The surface of 2,3-dehydroadipyl-CoA hydratase that this nanobody covers is built mostly from loops, with contributions from strands and helices. It presents aromatic rings and aliphatic side chains interspersed with polar and positively charged groups.

The target sequence is: MALTGGDVVLDRGHDGRVAYLTLSHGKYTVVTMEMRRLVAERFAEIDKDPQVKVVVVRSDGQHFTSGGDIAGFMEVDPIDLTDLGHDVTAPARSTKPVIAAIDGYCFGVGLEMVLSCDIRLGTGRTQLALPEMNLGMIPGSGGTQRLARLIGLSRAKFHIMTATRIQARQALDWGILSGELHDDRDALYAAVDELALKMAGFSPAALRTAKEVLDRGVDGPLYTGIELERKAYSMLRATEDFAEGVKAFGEKRAAEFTGR

The starting nanobody is: EVQLVESGGGLVQPGGSLRLSCAASGFTFRLYFMSWVRQAPGKGLEWVADILPLMGDTYYVDSVKGRFTISRDNAKKSLYLQMNSLRAEDTAVYYCARPSPSRDSDLAIEHRGQGTLVTVSS

Predicted structure:
């Protein structure tokens, strides 16, 4: 029988400039089918809010997540199941930069969700896995593709085909996690907030453009990606934010960006 | 029929160790979340530890972290609790449990055994 309950709680902080998406489902933080839909709903709301500059994804469980609801697979039509996989990776499609704050276990669909985020920070407790092979299944929410692109095909095959964990040090060394391994959740959250506030001070147009160019440009041939970059660069030249950036630089003051 | 039979309880001095065992039958053990819960004299039921089936990840109540280790042997259909550095407040009847699938409450239990008494006393 499929698990019920759980929430994806949206809170705002720092004068509405940072949105916090908290996976909330008790100590295990099992990601239910409804929670997958809620991720997409929360990002649709966030994307329409011009005050939100950066999104932080986190969890209030003992760990980040133990993974998805295994029994729930059998209660969802196969086509609907793939739609939930699309929904849970809404961070990749957001117009906002998204930082995942990962403490402890992050397994299965939860790992696929954070792989769809732009930046991942973690603790020494962070452990990552795509364990679907234990069920005769593969990662169905983009994990095969996103993991392979981050760490290379050989490493991805090993961990996906053996259902083995990637420990925090290795995740940092392979570039899944950025920065440093934080000592505990409080230190992690402080570092994430510091980074989020720094990014919230940049032009929203420039950050959105950088995300789009990096994601789309790297998926295609080199020269196609460079031409995308050139056109995006030209478009940013025409923004009010770039004009303000240049003016503030000449006046030796901080720029005041509006996203226009 | 689901059956869970605990053993290994007894009297032990503070600082001592005990290993509890639970024999499971009547269901496909390897596919289920398993738990230890306890009830101190005159008190309500308290969750102690869980072990999940696929990855074997473990969760503990704060008061036992670092002292207790939950484990399972799927081939023997057995659940274990290694209890080290025991304290007087660990005195309780310990139950092997199969929790409710909802996982919304630490005490949402579908099945539990008869329990085994652990007494920590000088």
């Amino acid at each position: 029988m499929a698990l019920t309950g759980g929430d994806v709680v949206l809170d705002r902080g720092h004068d509405g400039r940072v949105a916090y998406l908290t996976l909330s489902h008790g100590k295990y933080t099992v990601v239910t089918m409804e929670m997958r839909r809620l991720v997409a709903e929360r990002f649709a709301e966030i994307d329409k809010d011009p005050q939100v500059k950066v999104v932080v994804v986190r969890s209030d469980g003992q760990h980040f997540t133990s993974g998805g609801d295994i029994a729930g697979f059998m209660e969802v039509d196969p086509i609907d199941l793939t739609d939930l996989g699309h929904d849970v990776t809404a961070p990749a499609r957001s117009t906002k930069p998204v930082i995942a704050a990962i403490d402890g276990y992050c397994f299965g669909v939860g790992l696929e969700m954070v792989l769809s985020c732009d930046i991942r920070l973690g603790t020494g407790r962070t452990q990552l896995a795509l364990p679907e092979m234990n069920l005769g299944m593969i990662p169905g929410s983009g994990g095969t593709q996103r993991l392979a692109r981050l760490i290379g095909l050989s490493r991805a095959k090993f961990h996906i085909m053996t259902a083995t964990r990637i420990q925090a040090r290795q995740a940092l060394d392979w570039g899944i996690l950025s920065g440093e391994l934080h000592d505990d959740r409080d230190a992690l959250y402080a570092a994430v907030d510091e980074l989020a506030l720094k990014m919230a001070g940049f032009s929203p147009a420039a950050l959105r453009t950088a995300k789009e160019v990096l994601d789309r440009g790297v998926d295609g041939p080199l020269y196609t990606g460079i031409e995308l970059e050139r056109k995006a660069y030209s478009m940013l030249r025409a923004t009010e934010d770039f004009a303000e950036g240049v003016k503030a630089f000449g006046e030796k003051r901080a720029a005041e960006f509006t996203g226009r | 029929e689901v059956q869970l039979v605990e053993s290994g309880g007894g009297l032990v001095q503070p600082g001592g160790s005990l290993r509890l065992s639970c024999a499971a039958s009547g269901f496909t053990f390897r596919l289920y979340f398993m738990s230890w819960v306890r009830q101190a004299p005159g008190k309500g039921l308290e969750w102690v530890a869980d072990i999940l089936p696929l990855m074997g990840d473990t969760y503990y109540v704060d008061s036992v972290k670092g002292r207790f280790t939950i484990s399972r042997d799927n081939a023997k259909k057995s659940l274990y609790l290694q209890m080290n550095s025991l304290r007087a407040e660990d005195t309780a009847v310990y139950y092997c449990a199969r929790p409710s699938p909802s996982r919304d409450s630490d005490l949402a239990i579908e099945h539990r055994g008869q329990g085994t008494l652990v007494t920590v006393s000088s």

Residues are numbered sequentially along each chain, not by an antibody convention. All structures and binding changes here are computed predictions, not laboratory measurements.

At the outset, the binder's Asp50 and Asp106 form salt bridges with target Lys27, while its Phe33, Leu52 and Tyr59 gather around target Tyr28. CDR2 also reaches across target Tyr105 and Phe107. Each candidate is compared with the parent sequence, the best design up to that point.

The first candidate has leucine in place of Phe33, which lies against target Tyr28 from CDR1, and glutamate in place of Ser102, which grazes target Leu3 and Thr4 from CDR3. Predicted affinity stays about the same, and the parent sequence is retained. Leu33 still meets the tyrosine, suggesting that an aromatic ring is dispensable here, while Glu102 only brushes target His25.

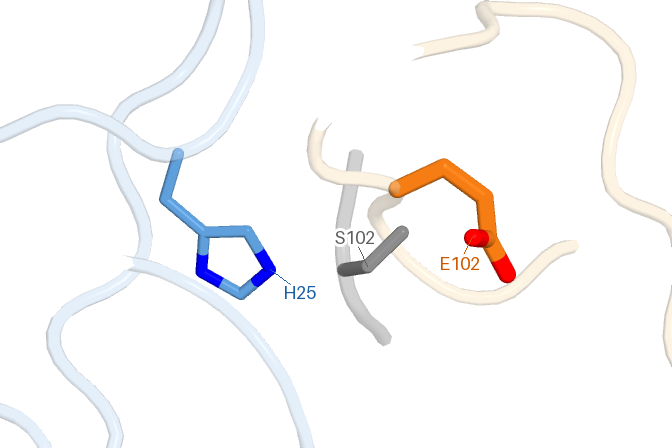
Glutamate (orange) in place of Ser102 (gray, overlaid from the parent), with target His25 (blue). Each close-up shows one of several predicted models, with close polar atoms joined by dashes; some don't hold up in repeat predictions, and the text doesn't count them.

Next come leucine in place of Asp50 in CDR2 and threonine in place of Asp106 in CDR3. Both aspartates pair with target Lys27, and Asp50 also hydrogen-bonds to target Tyr28. Incorporating these mutations is predicted to reduce affinity sharply. No reliable binding geometry emerges, plausibly because the lysine loses both of its counter-charges.

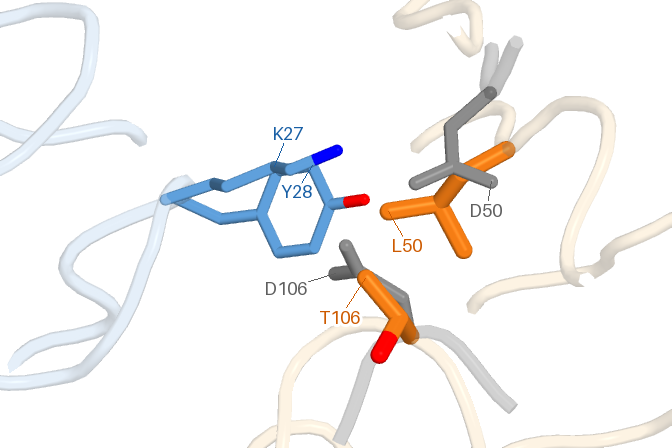
Leucine and threonine in place of Asp50 and Asp106, with target Lys27 and Tyr28.

Within CDR2, threonine in place of Leu54 accompanies valine in place of Met55. The leucine touches target Ile70 and Leu135, and the methionine touches target Phe107, Pro131 and Arg165. Computed binding is much weaker. The complex cannot be placed with confidence, but short, beta-branched side chains may fail to reach this largely nonpolar patch.

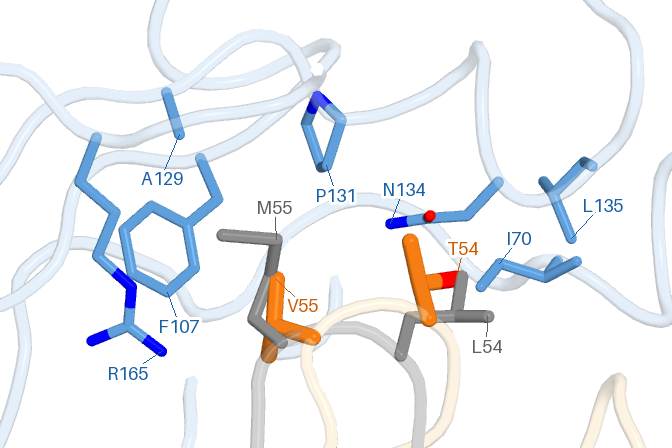
Threonine and valine in place of Leu54 and Met55, with target Ile70, Phe107, Pro131 and Leu135.

Another candidate has methionine in place of Asp57, a CDR2 residue resting against target Tyr105 and Phe107, and aspartate in place of Ser105, a CDR3 residue without lasting contact. The predicted consequence for complex formation is a gain, and both mutations enter the parent sequence. Met57 keeps both rings and adds target Ser66, although binder Leu54 loosens its hold and Asp105 stays free. A flexible, nonpolar chain probably suits the aromatic surface better than a carboxylate, but the two mutations are not tested apart.

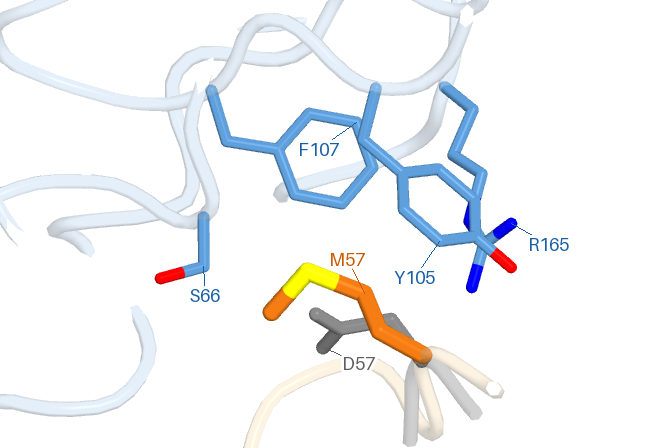
Methionine in place of Asp57, with target Ser66, Tyr105 and Phe107.

Tryptophan in place of Tyr59 is paired with leucine in place of Pro101. The CDR2 tyrosine spans target Lys27, Tyr28, Gln62, His63 and Tyr105, whereas the CDR3 proline skims target Leu3. Predicted affinity goes down. Leu101 engages target Leu3, His25 and Tyr28, but Trp59 loses the lysine, and binder Thr58 and Tyr60 lose hydrogen bonds. The larger ring may disturb a closely fitted segment.

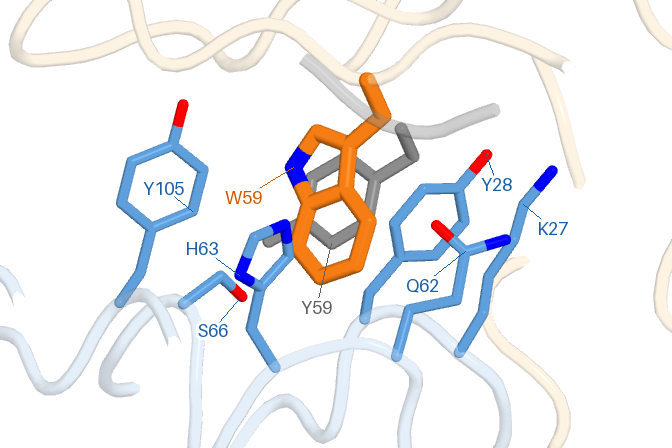
Tryptophan in place of Tyr59, with target Lys27, Tyr28, Gln62, His63 and Tyr105.

Tyrosine in place of Phe33 and leucine in place of Asp50 alter two neighbors of target Tyr28, the aspartate also being a partner of target Lys27. The pair is expected to reduce affinity. Leu50 still touches the target tyrosine but offers neither salt bridge nor hydrogen bond, and Tyr33 only grazes target Val30. The lost polar bonds are a likely cause, though either mutation may contribute.

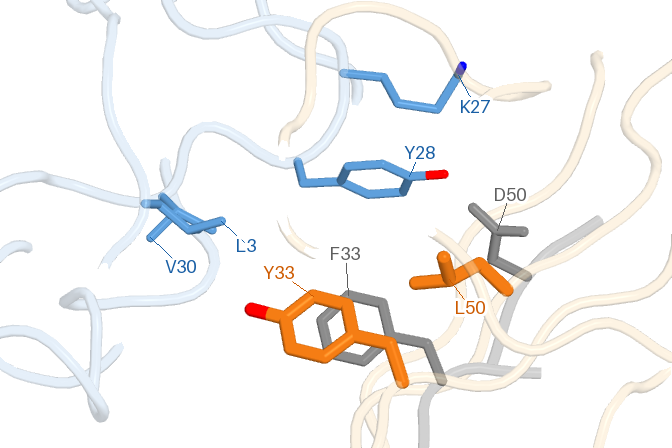
Tyrosine and leucine in place of Phe33 and Asp50, with target Lys27, Tyr28 and Val30.

The next candidate carries glutamine in place of Met55, which lies against target Phe107 and Pro131, and histidine in place of Asp106, which pairs with target Lys27. Modelled binding is weaker. Gln55 preserves the methionine's contacts and adds a hydrogen bond to the backbone of target Ala163, while His106 scarcely reaches the lysine. The new bond apparently cannot repay the lost salt bridge, the cost of burying an amide, or both.

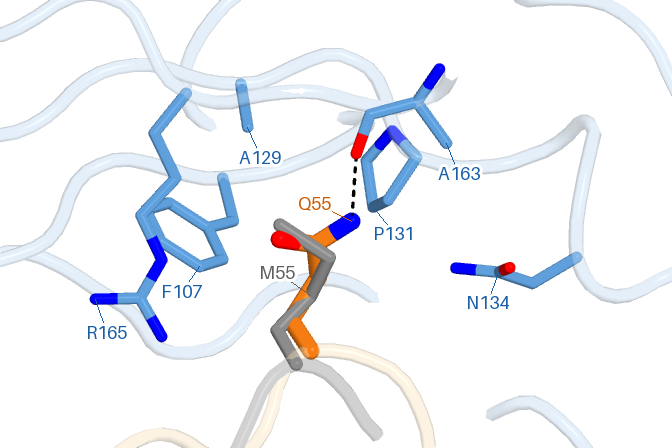
Glutamine in place of Met55, with target Phe107, Pro131, Ala163 and Arg165.

Aspartate in place of Gly56 in CDR2 comes with leucine in place of Pro101. The old residues make only glancing contact with target Arg165 and Leu3, respectively. For complex formation the prediction is a gain, and both mutations are carried forward. The contacts do not explain it, since Asp56 remains at the fringe of the arginine and Leu101 has no stable partner. Longer-range attraction between opposite charges is one possibility.

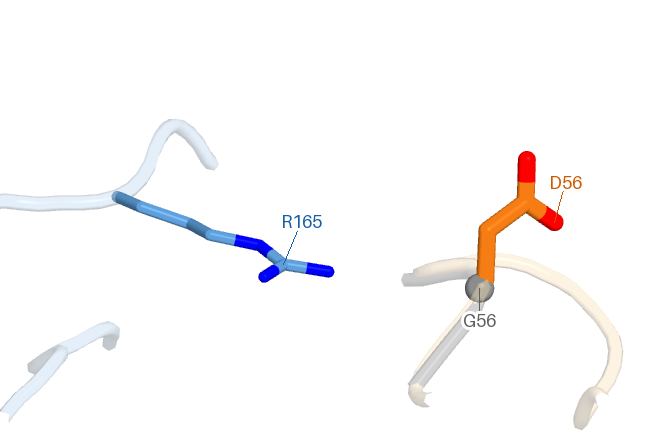
Aspartate in place of Gly56, with target Arg165.

Glutamine in place of Tyr59 changes the ring that spans target Lys27, Tyr28, Gln62, His63 and Tyr105, while tyrosine in place of Arg103 changes a CDR3 residue brushing target Leu3 and Val30. Predicted affinity falls. Gln59 hydrogen-bonds to target Tyr28 and His63, Tyr103 grazes target Gly26, and the nanobody shifts, losing backbone hydrogen bonds from its Met55 and Thr58. The broad tyrosine ring may be what holds CDR2 in register.

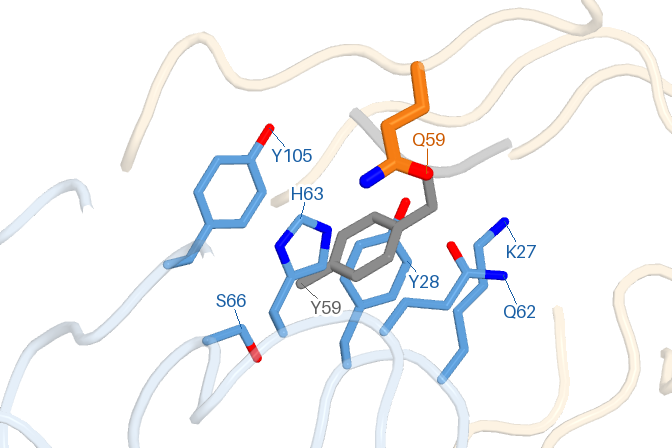
Glutamine in place of Tyr59, with target Tyr28, His63 and Tyr105.

Tryptophan in place of Phe33, beside target Tyr28, is combined with asparagine in place of Met57, which covers target Ser66, Tyr105 and Phe107. Incorporating them is predicted to leave affinity essentially unaltered, so the parent sequence stands. Trp33 adds target Val30, while Asn57 keeps the rings but loses the serine. A gain and a loss may be cancelling.

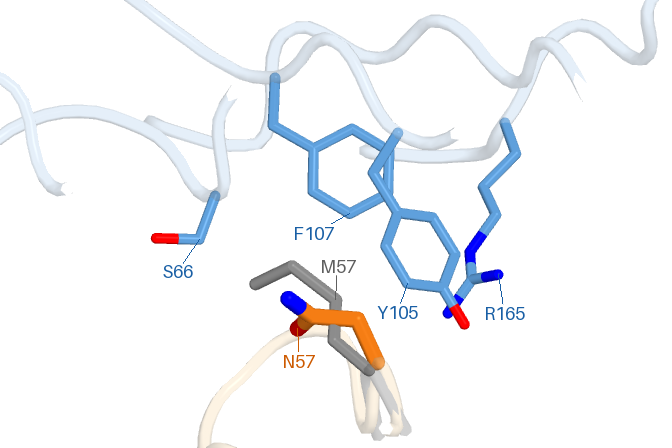
Asparagine in place of Met57, with target Ser66, Tyr105 and Phe107.

Leucine in place of Phe33, the neighbor of target Tyr28, now appears with glutamate in place of Ala108, a CDR3 residue without persistent contact. Computed binding is tighter, and this candidate becomes the parent sequence. Leu33 keeps the tyrosine contact and Glu108 finds no partner. Elsewhere, binder Asp105 settles against target His25, and binder Asp106 loses its salt bridge. Because Leu33 also occurs in a neutral candidate, an indirect effect of Glu108 on CDR3 is plausible, though unproven.

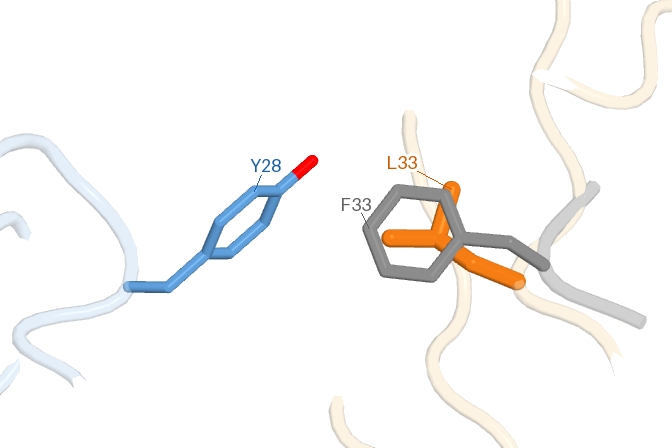
Leucine in place of Phe33, with target Tyr28.

A further candidate has serine in place of Met55, which contacts target Phe107 and Pro131, and tyrosine in place of Arg103, which now lies along target Met1 and Thr4. The predicted consequence for the complex is a large loss. Ser55 keeps the phenylalanine and the backbone bond to target Arg165 but misses the proline, and Tyr103 moves to target Leu3, Tyr28 and Val30. Serine probably underfills its site, although removing the arginine may also matter.

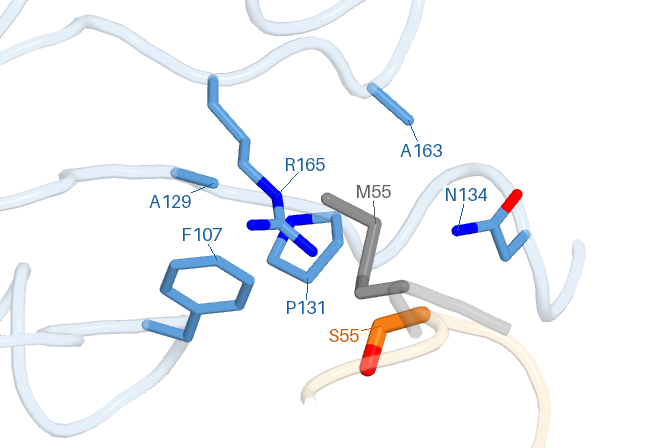
Serine in place of Met55, with target Phe107, Pro131 and Arg165.

Leucine is then put in place of both Met57, which touches target Ser66, Tyr105 and Phe107, and Arg103, which touches target Met1 and Thr4. Predicted affinity drops steeply. Leu57 has the same partners as before, yet binder Met55 leaves target Phe107, and Leu103 merely skims target Leu3. Branching at position 57 might displace Met55, or CDR3 might depend on its arginine.

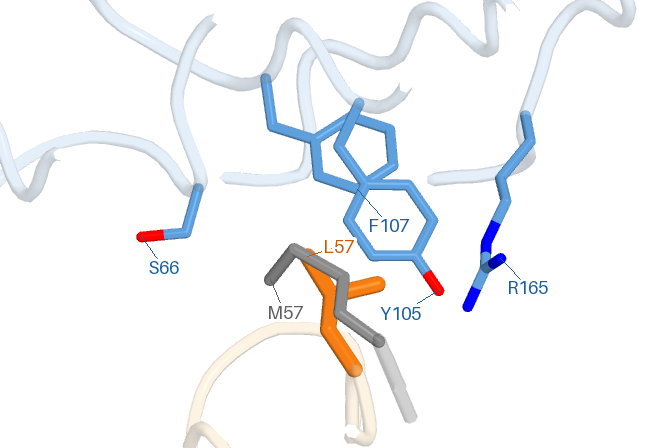
Leucine in place of Met57, with target Ser66, Tyr105 and Phe107.

Serine in place of Asp50 and aspartate in place of Leu52 move a negative charge along CDR2. Both old residues touch target Tyr28, and Asp50 pairs with target Lys27. The change is expected to reduce affinity greatly. Ser50 keeps a hydrogen bond to the tyrosine, but the salt bridge is gone and Asp52 makes no lasting contact. The charge seems useful only where it can reach the lysine, and the lost nonpolar contact may add to the cost.

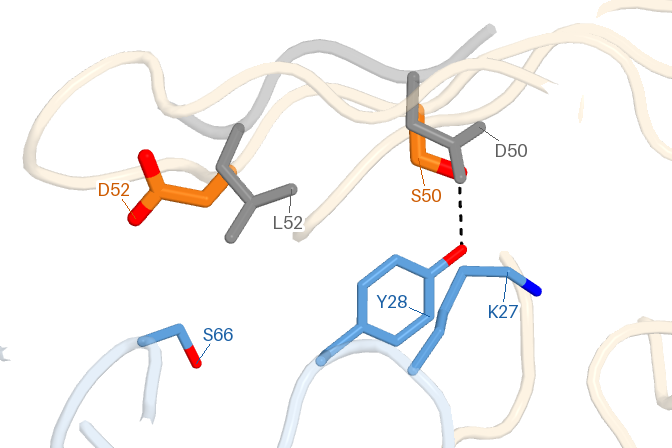
Serine and aspartate in place of Asp50 and Leu52, with target Lys27, Tyr28 and Ser66.

Tryptophan in place of Leu54, which lightly touches target Ile70, Asn134 and Leu135, is joined by isoleucine in place of Tyr59, which spans target Lys27, Tyr28, Gln62, His63 and Tyr105. Modelled binding is far weaker. Trp54 spreads over target Ile70, Pro131, Glu132 and Leu135, but Ile59 retains only target Tyr28 and His63. The nanobody shifts, and its Thr58 loses hydrogen bonding to target Tyr105. Either the added bulk or the missing ring could unseat the loop.

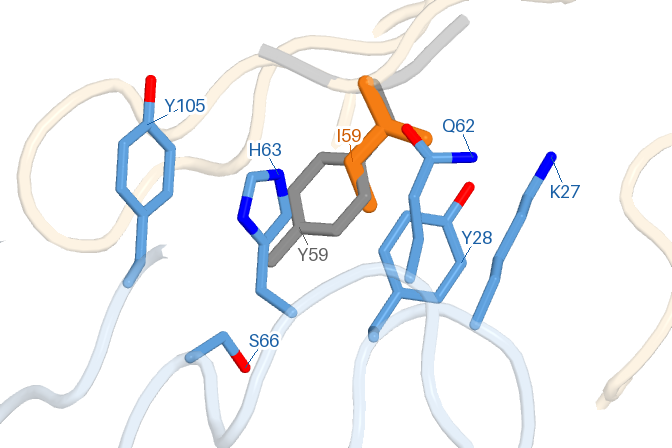
Isoleucine in place of Tyr59, with target Lys27, Tyr28, Gln62, His63 and Tyr105.

The best design overall carries the new residues Leu33, Asp56, Met57, Leu101, Asp105 and Glu108. It is predicted to bind far better than the starting nanobody, through a confidently modelled interface.

Its sequence is: EVQLVESGGGLVQPGGSLRLSCAASGFTFRLYLMSWVRQAPGKGLEWVADILPLMDMTYYVDSVKGRFTISRDNAKKSLYLQMNSLRAEDTAVYYCARPSLSRDDDLEIEHRGQGTLVTVSS

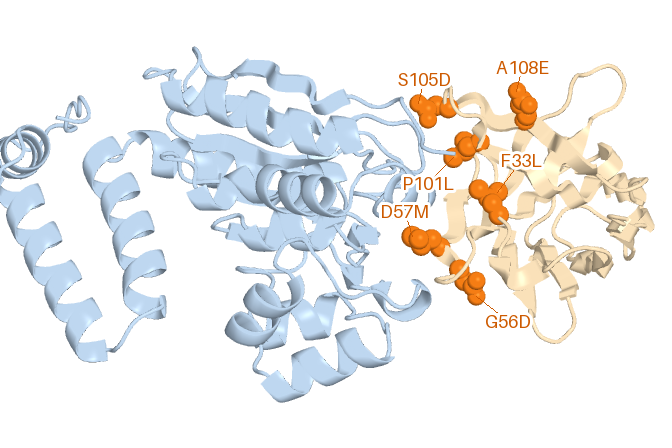
The final complex, with the target pale blue, the binder pale orange and the mutated side chains as orange spheres.

The predictions favor a binder whose CDR2 carries the interface. They call for aspartate at position 50 to meet target Lys27 and Tyr28, with nonpolar residues at 33 and 52 against that tyrosine. Long, flexible methionines suit positions 55 and 57, over target Tyr105, Phe107 and Pro131. Tyrosine is preferred at 59, flanked by the hydrogen bonds of binder Thr58 and Tyr60. At the periphery, binder Leu101 and Arg103 meet the target's amino terminus, and acidic residues at binder positions 56, 105 and 108 accompany predicted gains, although none is tested alone.

The predictions disfavor removing the charge at binder position 50, putting short or polar side chains at 55, and exchanging Tyr59 for tryptophan, glutamine or isoleucine. Leucine at 57 and replacement of binder Arg103 also warrant caution. All of these lessons rest on paired mutations, but together they suggest that new contacts elsewhere do not compensate for disturbing the fit of CDR2.